# Substitutions in a nanobody modelled against NifZ

The target was the nitrogen fixation protein NifZ from Rhodanobacteraceae: MSGSPIKARLIAEIPVERVDFASGEGAAWPVIGDIVELDQGFTGPNGQPMGMVVCFNDDRSVRWAADVLDSEIELLS

The starting binder was a nanobody (VHH): QVQLQESGGGLVQAGGSLRLSCAASGSISSIRLMGWYRQAPGKQREFVAISMGFTTSEAGSVKGRFTISRDNAKNTVYLQMNSLEPEDTAVYYCNVQHGRNEYWGQGTQVTVSA

Predicted complex (target, then binder):
């Protein structure tokens, strides 16, 4: 079993080119304050630490997914 | 664009198992979000499962019974359905999510008899 998901809060806007998917218009787009789960970490093209995060709808389908910098999220404990 | 080809549906008795497959092809070179939805007669289409980078997400109603997996080399996602119940009867649709778009397969019928 995987451990508990790592949760974070989005604290900065994400450039459109780093949003991999957002369902529909408006309300699905990433919003500062959204609670996300970290899927994986990786090293970005300029050597910076980054991670893929996913924001889920209540039914556990994906609302949006994006690659973020560490500075764009605040980890939740 | 993305073309999706589903297979593996059919008739099965309650308690049985089926495995669905969906192969993706087309102009999108990197597909990260592949999954399954279903629609029973007279009901709205509902989320079943999705495969993401290293993890998956499943609807609560199927968690523990259905397992999603993928073969990235083949751009193929699988749905292993165990402990099937009559309430799982539906048309199952493959789904790819990319950008502002969702791509859908034609659907494959799964029928679970009592």
């Amino acid at each position: 079993m995987s451990g508990s998901p790592i949760k974070a809060r989005l604290i900065a806007e994400i450039p459109v080119e780093r949003v991999d998917f957002a369902s529909g218009e408006g309300a699905a787009w990433p919003v500062i304050g959204d609670i996300v789960e970290l899927d994986q970490g990786f090293t970005g093209p300029n050597g910076q630490p980054m991670g893929m995060v996913v924001c889920f709808n209540d039914d556990r389908s994906v609302r949006w997914a994006a690659d973020v910098l560490d500075s764009e999220i605040e980890l939740l404990s | 664009q993305v073309q999706l080809q589903e297979s593996g549906g059919g008739l099965v008795q309650a308690g049985g198992s089926l495995r669905l497959s969906c192969a993706a092809s087309g102009s999108i070179s990197s597909i990260r979000l592949m999954g399954w939805y279903r629609q029973a007669p007279g009901k709205q289409r509902e989320f079943v499962a999705i495969s993401m980078g290293f993890t998956t997400s499943e609807a609560g109603s199927v968690k523990g019974r259905f397992t999603i997996s993928r073969d990235n080399a083949k751009n193929t996602v699988y749905l292993q359905m165990n402990s099937l119940e009559p309430e799982d009867t539906a048309v199952y649709y493959c789904n790819v999510q990319h950008g502002r778009n969702e791509y859908w397969g034609q659907g494959t019928q799964v029928t679970v008899s009592a």

The site lay mostly on the target's strands and loops, combining acidic residues (D20, D39, D67) with nonpolar ones (F21, M52, V54, F56, V62). In the binder's CDR1, R32 formed salt bridges with target D20 and D67. CDR2 rested against target V54, F56 and V62 and hydrogen-bonded to D39, while the CDR3 backbone paired with that of target D20 and A22. Residues are numbered sequentially along each chain, not by an antibody scheme.

All structures and outcomes described here were computed from models of the interface, and none was measured. Each candidate was made from the running best, initially the starting design, and compared with it.

## Candidate 1: R32N/M52W/R100L

R32N/M52W/R100L was predicted to weaken binding greatly and was dropped. Binder R32 had supplied salt bridges, M52 had packed against target V54 and F56, and R100 had lain against target W29. The variant could not be placed reliably, so lost charge pairing and crowding by tryptophan were only possible explanations.

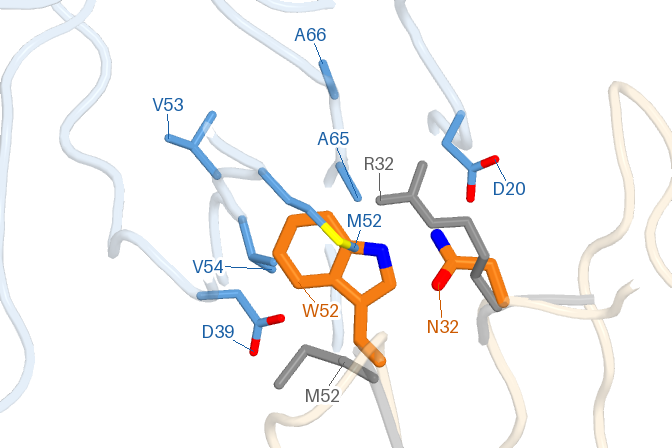
M52W and R32N laid onto the earlier pose near target D20, D39, M52 and V54, with old side chains gray, new ones orange and target residues blue. In every panel, a dashed line is a polar contact in that particular model; some don't hold up in repeat predictions, and the text doesn't count them.

## Candidate 2: G99T

G99T left predicted affinity about the same and was not kept. In CDR3, threonine preserved the backbone hydrogen bond to target D20 but lost that to A22. Binder G53 gained a backbone hydrogen bond to target D39, perhaps offsetting the loss.

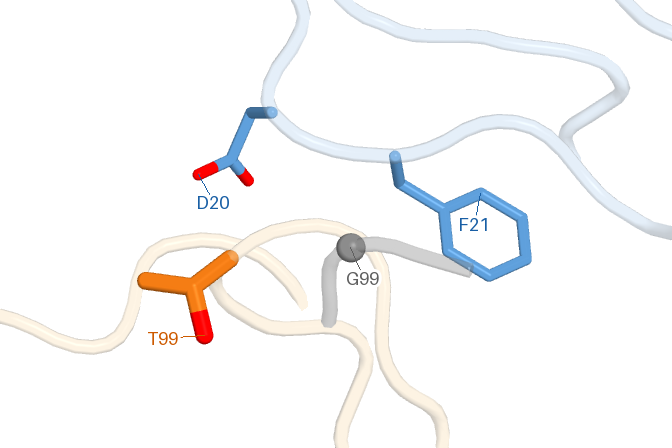
G99T beside target D20 and F21.

## Candidate 3: E102D

E102D made no appreciable difference in silico and was set aside. The CDR3 glutamate had touched target F21, whereas the shorter aspartate found no stable partner. The binder shifted, bringing its R32 against target Q40 and F42 while its M52 left target F56, in an apparently even exchange.

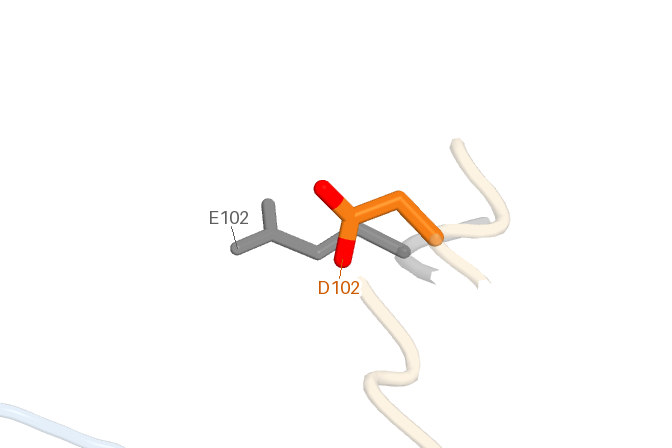
E102D, with the old binder laid onto the new pose and no target residue near enough to draw.

## Candidate 4: Q97R

With Q97R, expected affinity was essentially unchanged, and the starting design stayed. This CDR3 side chain moved from target F21 to D20, though without forming a salt bridge. The pose shifted again, adding contacts for binder R32 and L33 and removing some for F47, M52 and F54.

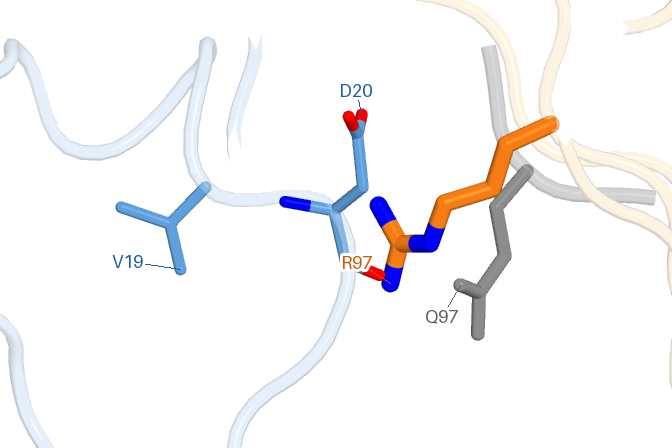
Q97R near target V19 and D20, with the old binder laid onto the new pose.

## Candidate 5: R32G/A59L/Q97V

R32G/A59L/Q97V underperformed severely in silico and was discarded. Glycine removed the side chain that had paired with target D20 and D67. Binder Q97 had contacted target F21, while A59 in CDR2 had only grazed target D59. Losing the salt bridges was a plausible cause, but no dependable pose emerged to support it.

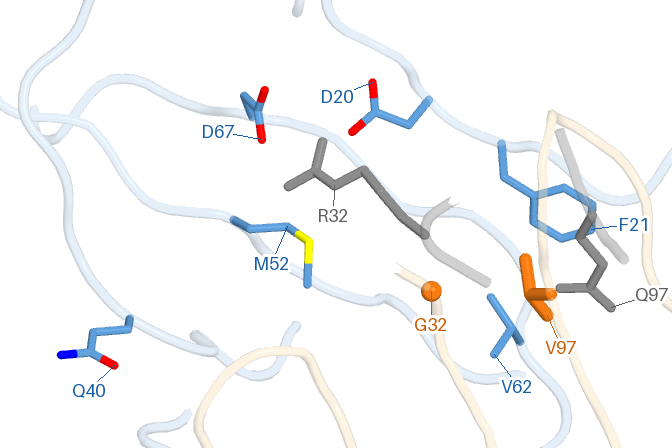
Q97V and R32G with target D20, F21, M52 and D67.

## Candidate 6: F54Y/G99Y

F54Y/G99Y performed on a par with the running best in silico and was not adopted. In CDR2, Y54 retained the backbone hydrogen bond to target D39. Binder Y99 gave up backbone pairing with target D20 and A22 and met P45 as the binder shifted. New packing seemed to balance what was lost.

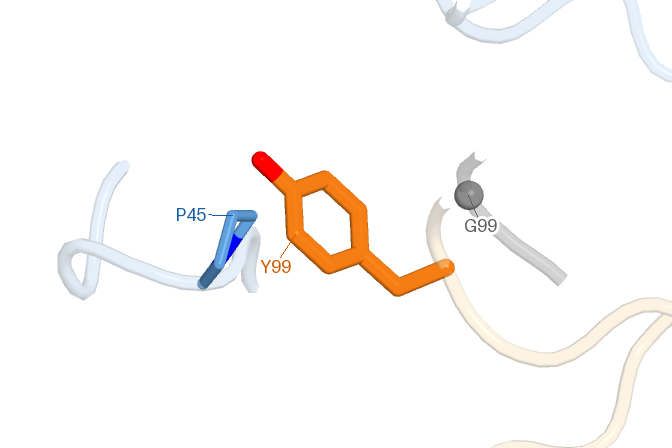
G99Y near target P45, with the old binder laid onto the new pose.

## Candidate 7: T55N/H98W/G99L

T55N/H98W/G99L was expected to reduce affinity and was rejected. Binder T55 had hydrogen-bonded to target D39, H98 had brushed target D20 and F21, and G99 had paired with the target backbone. Adjacent bulky residues might have disturbed CDR3, but the pose was too uncertain to tell.

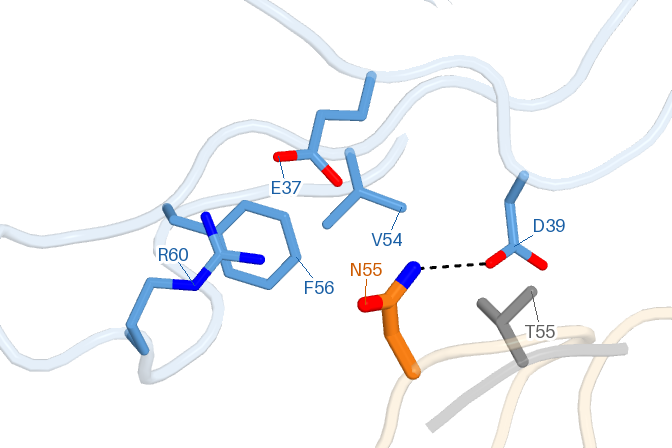
T55N among target E37, D39, V54, F56 and R60.

## Candidate 8: L33N/H98E

Binding was predicted to weaken with L33N/H98E, so the starting design remained. No trustworthy pose was obtained. Asparagine may have compromised the nonpolar contact between CDR1 residue L33 and target F21, and glutamate may have been repelled by nearby target D20.

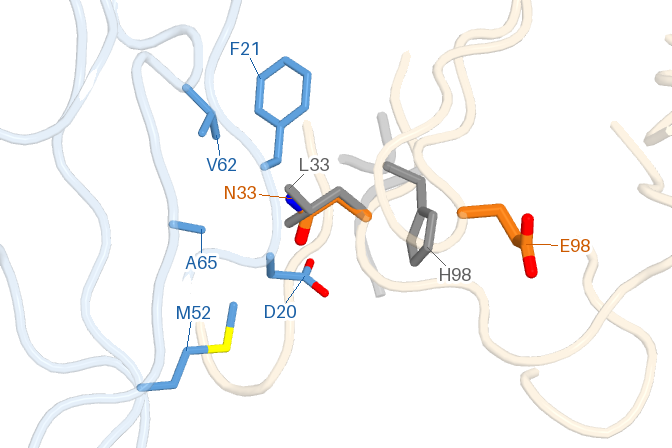
L33N and H98E laid onto the earlier pose near target D20, F21 and M52.

## Candidate 9: F54V/G99K

F54V/G99K was predicted to strengthen binding and became the running best. Binder V54 kept the backbone hydrogen bond to target D39 and packed against D39 as well as Q40. Binder K99 made a backbone hydrogen bond to target D20.

New hydrogen bonds also joined the binder's G53 backbone to target D39, and its R100 to the backbone of target V19. The smaller valine may have let CDR2 settle closer, and lysine may have suited the acidic surroundings, but neither substitution was tested alone.

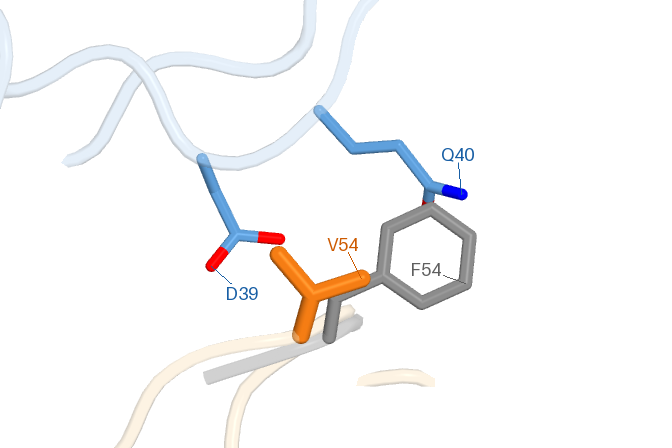
F54V beside target D39 and Q40.

## Candidate 10: R32W/G53L/S57T

R32W/G53L/S57T underperformed the new running best in silico and was dropped. Binder W32 hydrogen-bonded to target D39 and spread across target M52, V53, V54 and A65, but the salt bridge to D67 was gone. Binder L53 added packing against target M52, while T57 still bonded to target R60 but lost contact with F56. The added nonpolar contact apparently did not repay these losses.

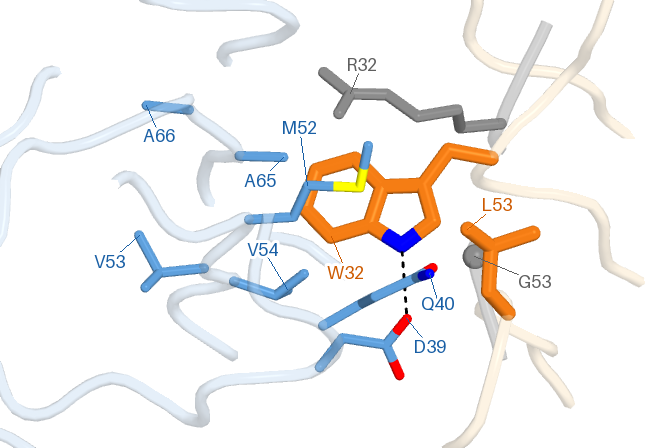
R32W and G53L with target D39, Q40, M52, V54 and A65.

## Candidate 11: T55N

T55N alone was expected to enhance affinity and was carried forward. Like threonine, asparagine engaged target D39 through backbone and side chain, so the local contacts did not explain the gain. Binder R32 recovered a salt bridge with target D20, suggesting a subtle adjustment across the interface. In hindsight, candidate 7 more likely suffered from its CDR3 substitutions, although its background differed.

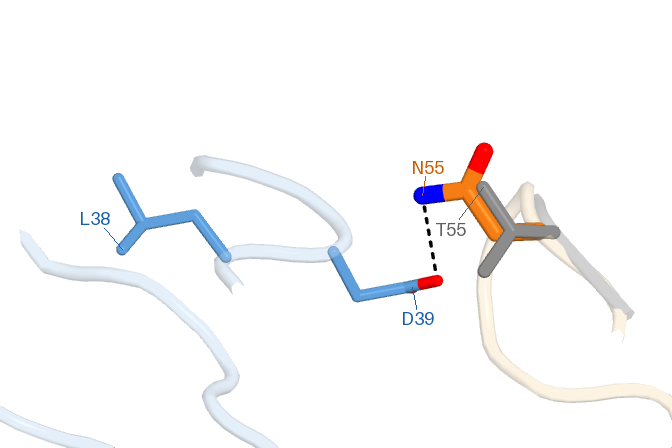
T55N beside target L38 and D39.

## Candidate 12: L33V/R100A

L33V/R100A was predicted to weaken binding sharply and was discarded. In the running best, L33 lay against target M52, and R100 hydrogen-bonded to the backbone of target V16, V19 and D20. Alanine could not reproduce arginine's reach or side-chain bonding, and valine shortened a nonpolar contact. Either could have mattered, as the variant had no reliable pose.

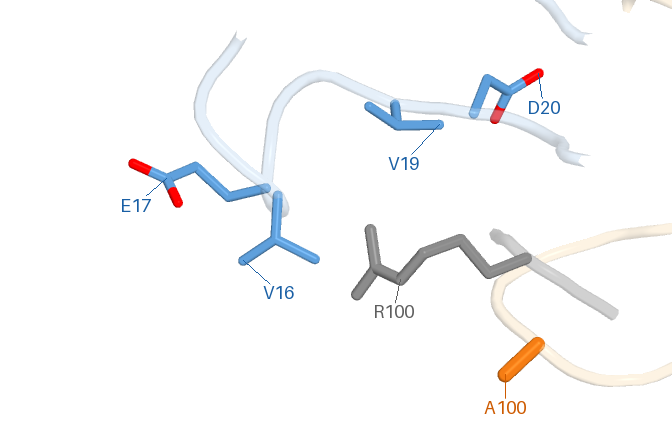
R100A laid onto the earlier pose near target V16, E17, V19 and D20.

## Candidate 13: V54L

V54L was neutral in silico, and valine stayed. Leucine made the same backbone hydrogen bond to target D39 and the same packing against D39 and Q40. Its extra carbon apparently found nothing further to engage.

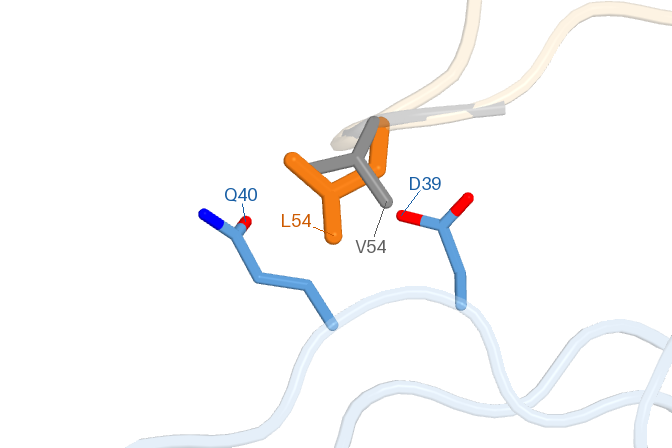
V54L beside target D39 and Q40.

## Candidate 14: I50Q/G53P

Expected affinity held roughly steady with I50Q/G53P, and the pair was not retained. In CDR2, Q50 touched target V62 as isoleucine had. Binder P53, lacking a backbone amide hydrogen, lost the bond to target D39 but packed against target D39, Q40 and M52, which may have compensated.

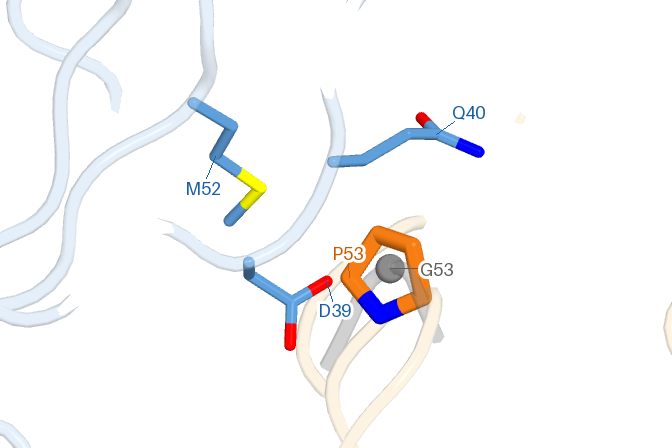
G53P with target D39, Q40 and M52.

## Candidate 15: L33K/M52I/V54I

L33K/M52I/V54I was expected to reduce affinity greatly and was rejected. Lysine put a charge where binder L33 had met target M52, and branched isoleucine replaced the flexible methionine lying against target V54 and F56. These seemed likelier causes than V54I, given that binder position's tolerance, but the variant's placement was too uncertain to confirm it.

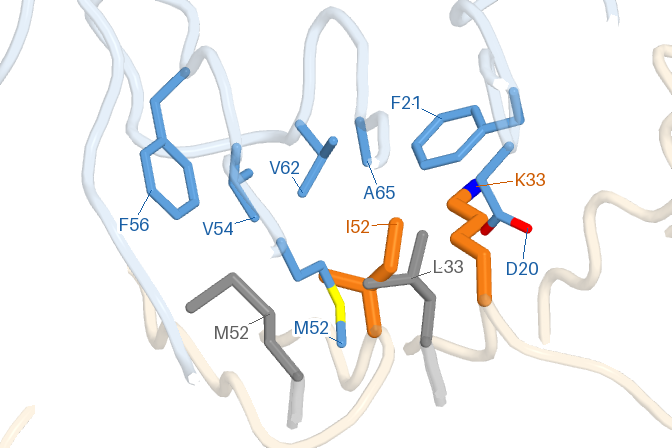
M52I and L33K with target F21, M52, V54, F56 and V62.

## Candidate 16: E58Q

E58Q had little effect on predicted binding and was not kept. Either side chain at this CDR2 position only skimmed target R60, so the charge probably contributed little.

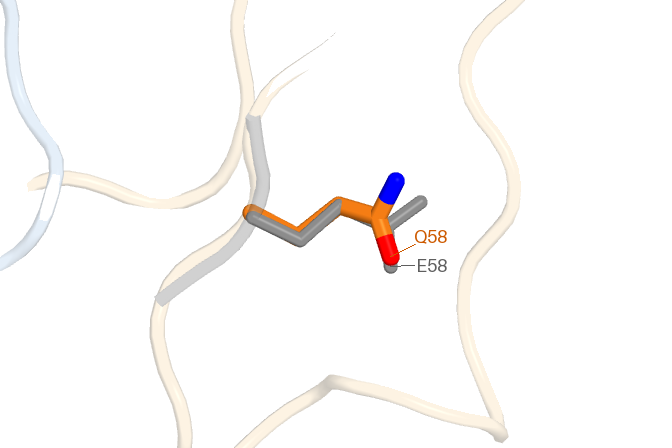
E58Q, with no target residue near enough to draw.

## Candidate 17: G53P/H98K/E102Q

G53P/H98K/E102Q outperformed the running best in silico and replaced it. Where H98 had scarcely reached target D20, K98 packed against it and formed a salt bridge. Binder P53 traded its backbone hydrogen bond for packing against target Q40 and M52, and Q102 kept contact with target F21 while shedding a negative charge.

Nearby, binder L33 regained target F21, and K99 took over hydrogen bonding to the backbone of target V19 from R100, which also released target V16. Better charge complementarity was a plausible explanation, since G53P had brought no gain alongside I50Q, but no substitution was isolated.

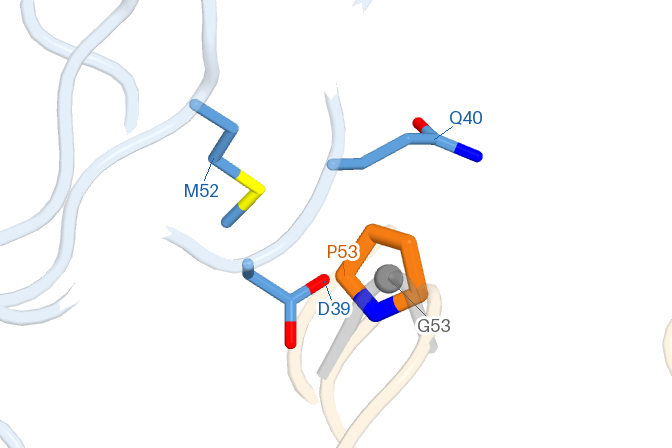
G53P beside target D39, Q40 and M52.

## The final design: G53P/F54V/T55N/H98K/G99K/E102Q

Candidate 17 was the best overall, with this sequence: QVQLQESGGGLVQAGGSLRLSCAASGSISSIRLMGWYRQAPGKQREFVAISMPVNTSEAGSVKGRFTISRDNAKNTVYLQMNSLEPEDTAVYYCNVQKKRNQYWGQGTQVTVSA

It combined the substitutions of candidates 9, 11 and 17, far outperformed the starting design in silico, and had a confidently modelled interface.

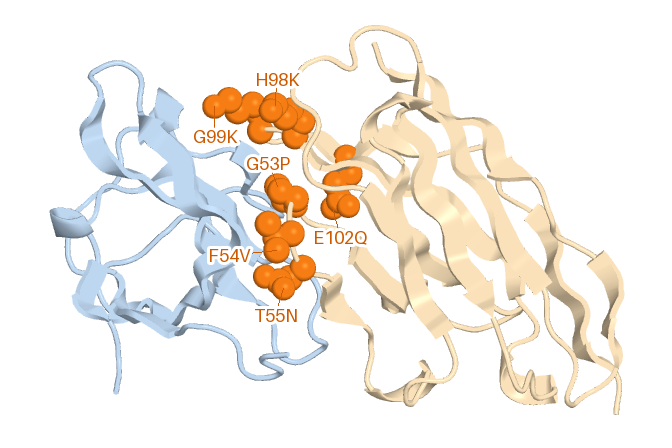
The whole final complex, with the target pale blue, the binder pale orange and side chains that differ from the start as orange spheres.

## What the target wanted from a binder

The predictions favored positive charge facing target D20 and D67, supplied by binder R32 and, at D20, by K98. They also favored a CDR3 backbone paired with target D20 and A22, with K99 reaching the backbone of target V19 and R100 lying against W29. At target D39, they preferred asparagine to threonine at binder position 55, beside a position 54 that bonded through its backbone and accepted valine or leucine equally.

Nonpolar packing came from binder L33 against target F21 and M52, and from binder M52 against target V54 and F56. Binder F47, I50, P53 and S57 extended the interface, while Q97 and Q102 gave target F21 uncharged partners.

Every candidate that replaced binder R32, L33, M52 or R100 underperformed in silico, although each carried other substitutions too. With that caveat, the predictions argued against removing those arginines, making position 33 polar or shorter, replacing the flexible methionine with a bulky or branched residue, or placing an acid near target D20.